Fitting a nanobody to a sugar nucleotide-binding protein

A tryptophan sits on a helix of a sugar nucleotide-binding protein from Nitrospira sp., its broad indole ring next door to an aspartate. That helix, the loop after it and a short strand form the site for a 112-residue nanobody. Every structure and binding outcome here is computed, and none comes from an experiment.

Target: MLPSLYPKATIVRTSLLYDLRTPNGATARLIRAIETDEPYTLFTDEYRCPMWMENLAEVLLKLAGKDYGGILNLGGPEHLNRWDLGMKLLQHFGIAPTPNIQEGTIEESNLIRPPDLTIDSSLAQQLLQTPLLSLEEAQQDAAP

Starting nanobody: EVQLVESGGGLVQAGGSLRLSCVASGINIDDDMMAWYRQPPGNERDWVATIYRGLLFYADSVKGRFTVSRDNAKNTLYLQMNSLEPEDTATYYCWDKANKIWGQGTLVTVSS

Predicted complex (target, then binder):
């Protein structure tokens, strides 16, 4: 999409998304692996800026009311590895990890994958009044 | 040699409390994922509780009654058991995931 054809177009880049009301995406796969006792590895050297899906939805609605064009990064404020995020989400849903759920590292796996996809969301924080929530803040907001 | 040694079991009346200890030697248990399991007489070993750093997980049957904790200075895992029921009668084992080792167990008997 060329900006000159759409002068107010905004391209949003997100990070790893999570839901706190029902497990979906990566969390659902982790829970399925627990339920089926199938081998499943989460990496301690794979970092992301996880963002709550409802927080993203609210931010996108507020962005629709702004006169901004360009690229905007929308990720959570925390820099978390996939293993620790997985364990925190399991605790949130009241599900214990089983022995088949293994921690590992990208380095030892010989896989080619990005170890750190940190995004800088400081522009979004300046532009928008809606806060980008940490996992703990999102859990407080999601509480009944 | 790496060892886990449980203690604190015994006979207790229903409604009573016990605290189990699991002392680790030959390893440092800081940040390890560790768990308590129990084996009722004549039955399979069942999962009870898990601790991983600040994250705590409990089986439905013990939620609100049992608390798992760790004292890193003493290299010790604990299980505080309150409001004990006869169904809690079992041999209790601690387990360290990283080293894949079990303790020898400590017997808890809850009388009605």

Numbering runs sequentially along each chain, with no antibody scheme. The target's helix presents W83, D84, M87, K88, L90 and Q91, its loop runs from I95 to P99, and its strand carries I101, Q102 and E103. The nanobody meets the helix mostly through CDR2. Each round alters the incumbent, meaning the best design so far.

We begin with Y52L in CDR2, which one would expect to bind more weakly than the starting design. The binder's tyrosine hydrogen bonds to target W83 and D84 while resting against W83 and M87. Leucine has neither the ring nor the hydroxyl, and the variant yields no reliable pose, so its contacts are unknown.

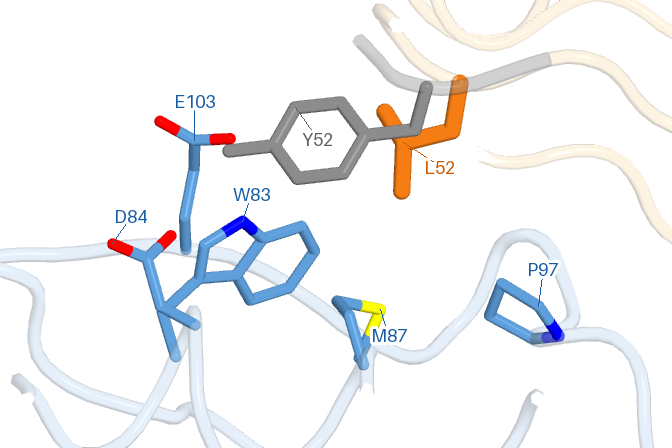
Y52L near target W83, D84 and M87, with the old side chain in gray, the new one in orange and target residues in blue. Throughout, dashed lines are the polar contacts of just the one model drawn; some don't hold up in repeat predictions, and the text doesn't count them.

With Y52W, predicted binding moves downward. Tryptophan restores an aromatic ring, but it is bulkier and holds its polar group elsewhere. Again the model cannot place the binder with confidence. The position probably needs tyrosine's particular geometry, so Y52 stays.

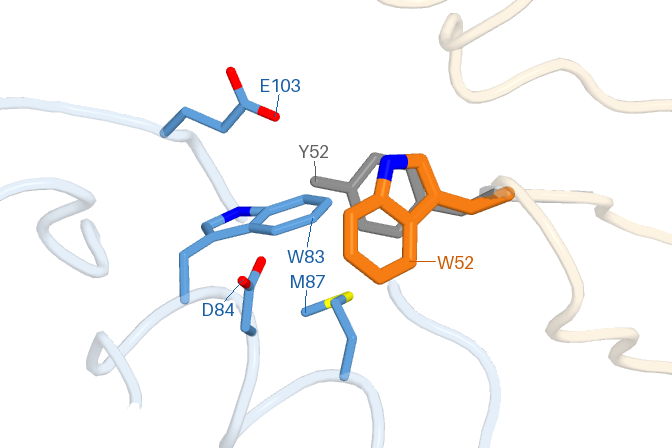
Y52W beside target W83, D84, M87 and E103.

The computed effect of L55Y is unfavorable. This CDR2 leucine lies against target M87, K88 and Q91, all of which have greasy stretches of side chain. A long, rigid phenol may fit that surface poorly, though there is no trustworthy pose to check.

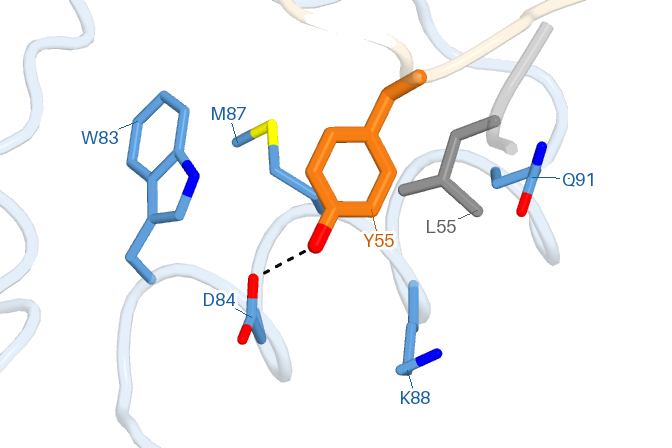
L55Y along the target helix at M87, K88 and Q91.

The F57W variant, also in CDR2, outperforms the incumbent in predicted binding. Phenylalanine touches target L90, Q91, I95, A96 and P97, where helix meets loop. Tryptophan keeps Q91, A96 and P97, trades L90 for M87, and hydrogen bonds to the backbone of I95. An indole can both cover nonpolar surface and donate to a carbonyl, which plausibly explains the gain. F57W is carried forward.

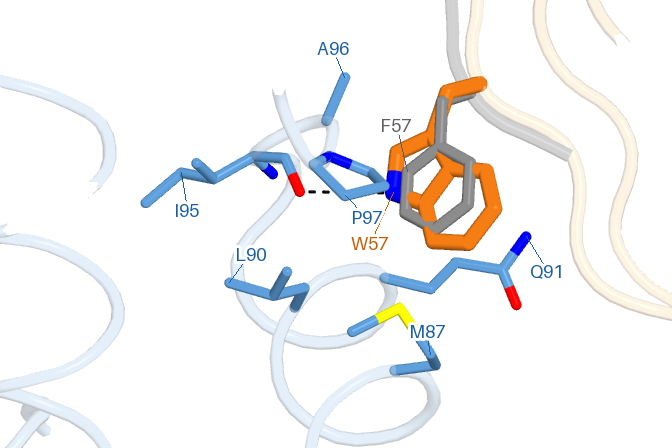
F57W among target M87, L90, Q91, I95, A96 and P97.

With L56M, the binder's modelled hold on the target is about the same. This CDR2 residue hydrogen bonds to target Q91 through its backbone, which methionine does just as leucine did. The incumbent keeps L56.

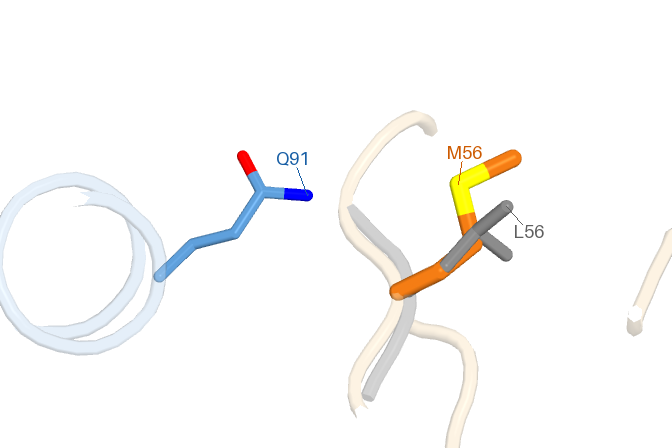
L56M next to target Q91.

One would expect the L56R variant to bind about as tightly as the incumbent. The backbone bond to target Q91 survives even a switch to a charged side chain, suggesting that the side chain contributes little. The substitution is set aside.

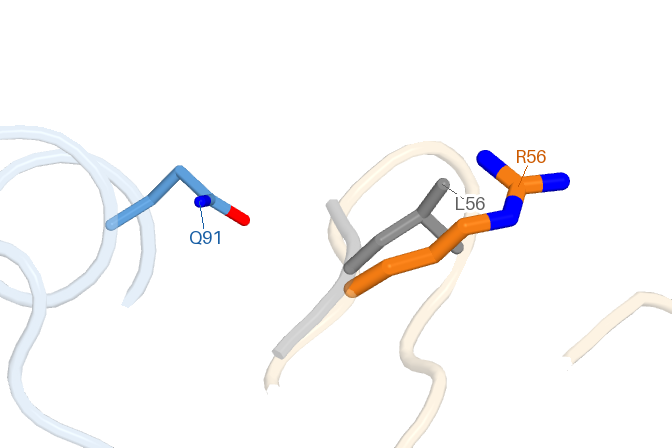
L56R next to target Q91.

After W57Y, the model has binding falling sharply, and no dependable pose emerges. Tyrosine lacks the indole that covered target M87, A96 and P97 and bonded to the I95 backbone. Since phenylalanine did settle here, the added hydroxyl may be an awkward fit.

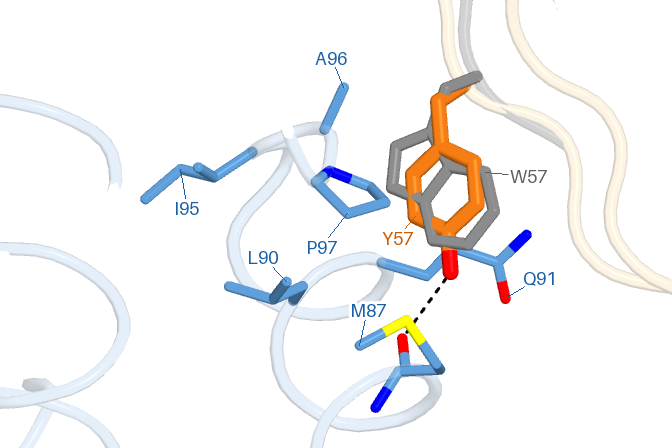
W57Y near target M87, L90, Q91, I95, A96 and P97.

For Y52I+L56M, the predicted effect is unfavorable. Isoleucine still touches target W83 but loses M87 and the hydrogen bonds to W83 and D84, while binder M56 keeps its bond to Q91. Elsewhere, binder M33 leaves W83 and binder K97 reaches target P99. L56M alone made little difference, so the lost tyrosine is the likely cause.

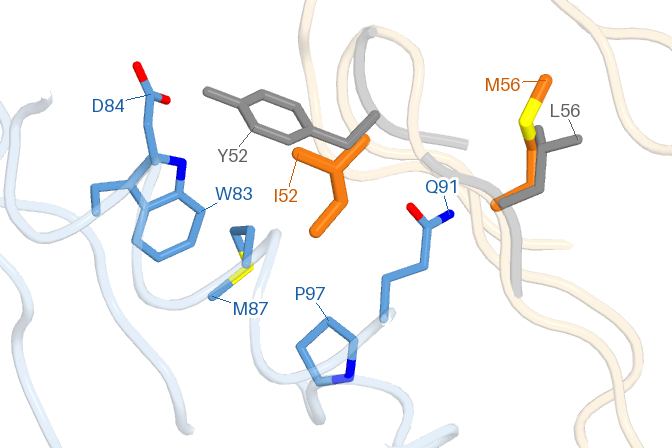
Y52I+L56M with target W83, D84, M87, Q91 and P97.

The W57F+K97N variant underperforms the incumbent in the model. Phenylalanine resumes its earlier contacts, giving up the hydrogen bond to target I95. In CDR3, asparagine preserves lysine's bond to the backbone of target I101, and binder K100 now meets target Q102. The earlier comparison of F57 with W57 points to the reversion as the cost, but this pair cannot show what K97N does alone.

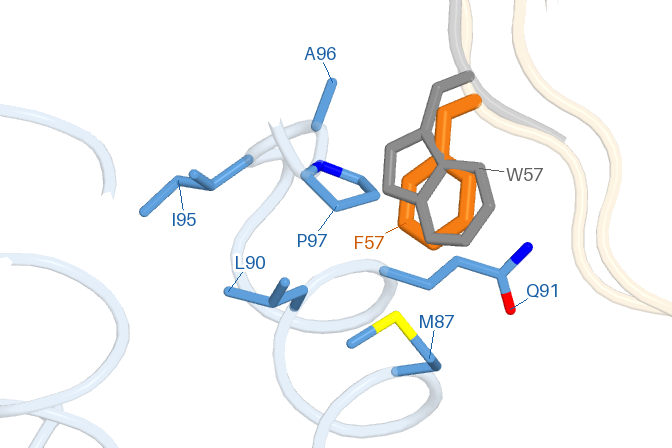
The W57F substitution among target M87, L90, Q91, I95, A96 and P97.

With L55T+L56F, the predicted hold loosens greatly, and the pose is too uncertain to read. Threonine is shorter and more polar than the leucine that spanned target M87, K88 and Q91. Position 56 has been tolerant, which casts suspicion on L55T, but neither substitution is tested alone.

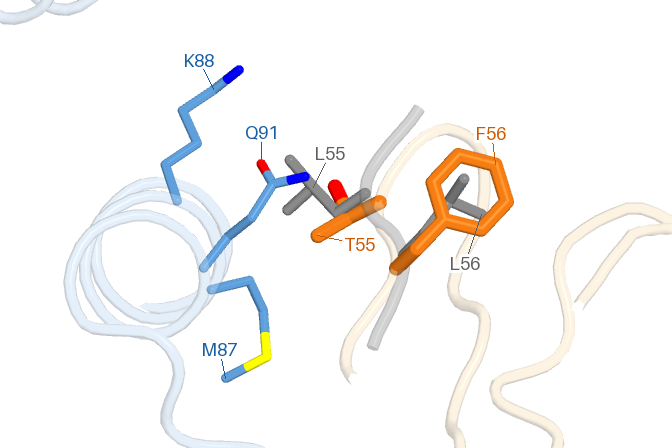
L55T+L56F beside target M87, K88 and Q91.

One would expect L55D to weaken binding relative to the incumbent. Aspartate keeps only target Q91, losing M87 and forming no salt bridge with K88. Binder Y52 also loses its packing on W83 and its bond to D84, and binder W57 comes off M87. New contacts, from binder Y37 to target P99 and a hydrogen bond from W57 to Q91, evidently fail to compensate. Leucine's nonpolar fit seems to help seat its neighbors.

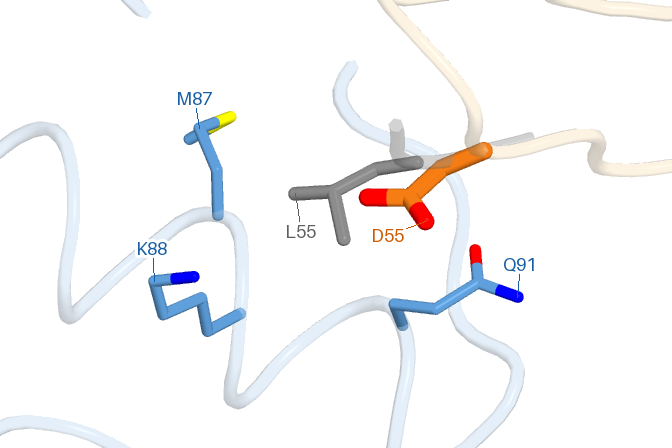
L55D against target M87, K88 and Q91.

Per the model, L55Q+W57D sends binding steeply downward, with no credible pose. Both substitutions put polar groups where hydrophobic ones covered target M87 and its surroundings. Either could be responsible, and the incumbent is still the F57W design.

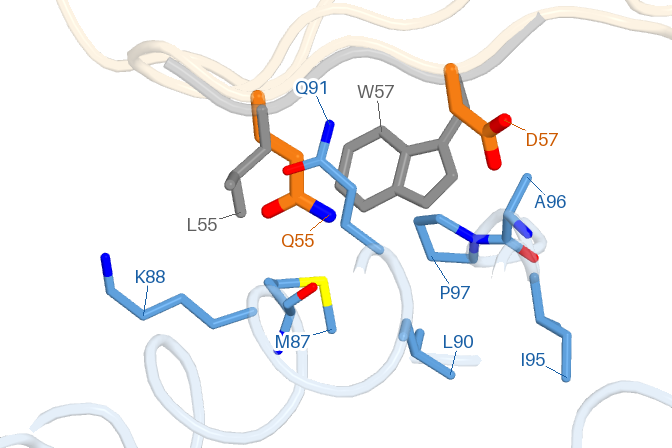
L55Q+W57D laid onto the earlier design's pose, with target M87, K88, L90, Q91, I95, A96 and P97.

The computed effect of M33L+R53K is favorable. In CDR1, leucine keeps methionine's contacts with target W83 and P97 but not M87. In CDR2, lysine maintains arginine's salt bridge to target D84, and binder K97 now leans on W83 as well. These small shifts do not clearly explain the gain, and neither substitution can be credited separately. Both join the incumbent.

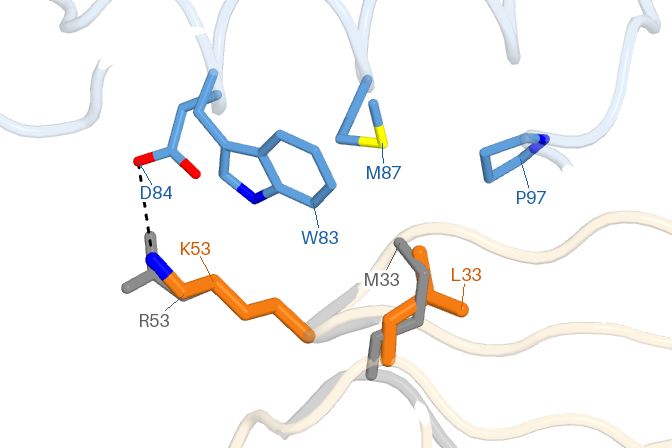
M33L+R53K around target W83, D84, M87 and P97.

On its own, K97N outperforms this incumbent in predicted binding. Asparagine gives up lysine's contact with target W83, retains the bond to the I101 backbone and adds a hydrogen bond to Q102. Binder Y37 also meets target P99, and binder K100 meets Q102. A short amide appears well suited to the strand's polar groups, a benefit that W57F may have masked earlier. K97N is kept.

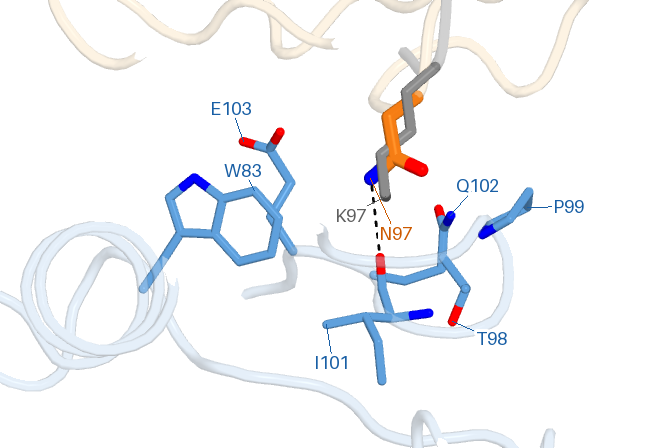
K97N near target W83, P99, I101, Q102 and E103.

With W57Y on this updated background, the modelled hold loosens greatly. This time there is a pose. Tyrosine still touches target L90, Q91, A96 and P97, but it swaps the bond to the I95 backbone for one to the M87 backbone and no longer packs on M87. The new bond apparently cannot replace the indole's fit, so W57 remains.

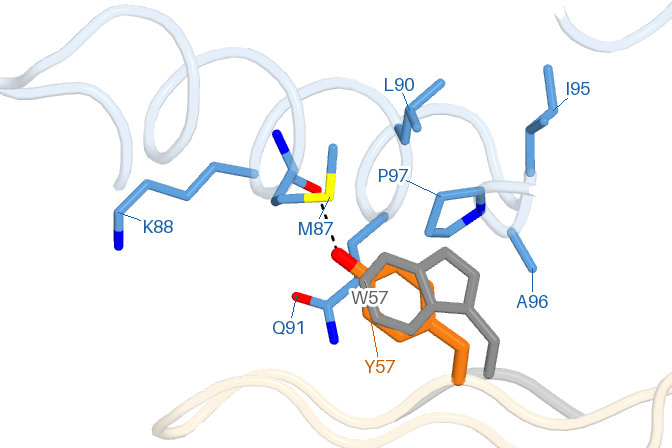
W57Y among target M87, K88, L90, Q91, I95, A96 and P97.

The best design overall carries M33L+R53K+F57W+K97N. It is predicted to bind far better than the start, with a confidently modelled interface.

Final nanobody: EVQLVESGGGLVQAGGSLRLSCVASGINIDDDLMAWYRQPPGNERDWVATIYKGLLWYADSVKGRFTVSRDNAKNTLYLQMNSLEPEDTATYYCWDNANKIWGQGTLVTVSS

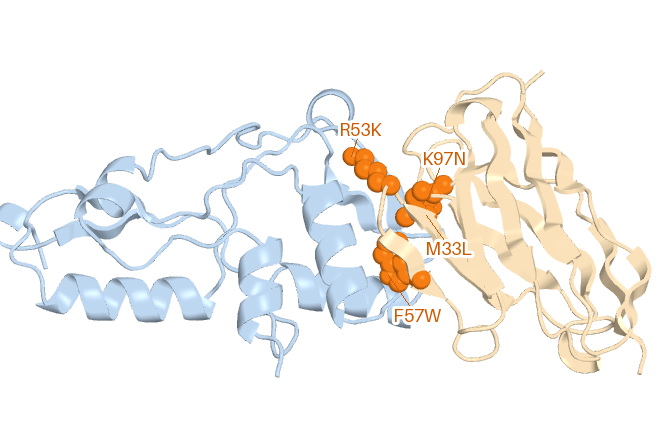
The whole final complex, with the target in pale blue, the binder in pale orange and side chains that differ from the start as orange spheres.

The predictions favor a binder anchored by CDR2. They call for tyrosine at 52 to bond with target W83 and D84, a positive charge at 53 to pair with D84, and leucine at 55 across M87, K88 and Q91. At 57 they prefer tryptophan, which spans helix and loop and bonds to the target's I95 backbone. Binder position 56 works through its backbone and accepts leucine, methionine or arginine.

Around that core, the model favors leucine at 33 against target W83 and P97, tested only together with lysine at 53, and asparagine at 97 facing target I101 and Q102. It argues against aliphatic residues or tryptophan at 52, tyrosine or polar replacements at 55, and anything tried in place of tryptophan at 57, especially tyrosine.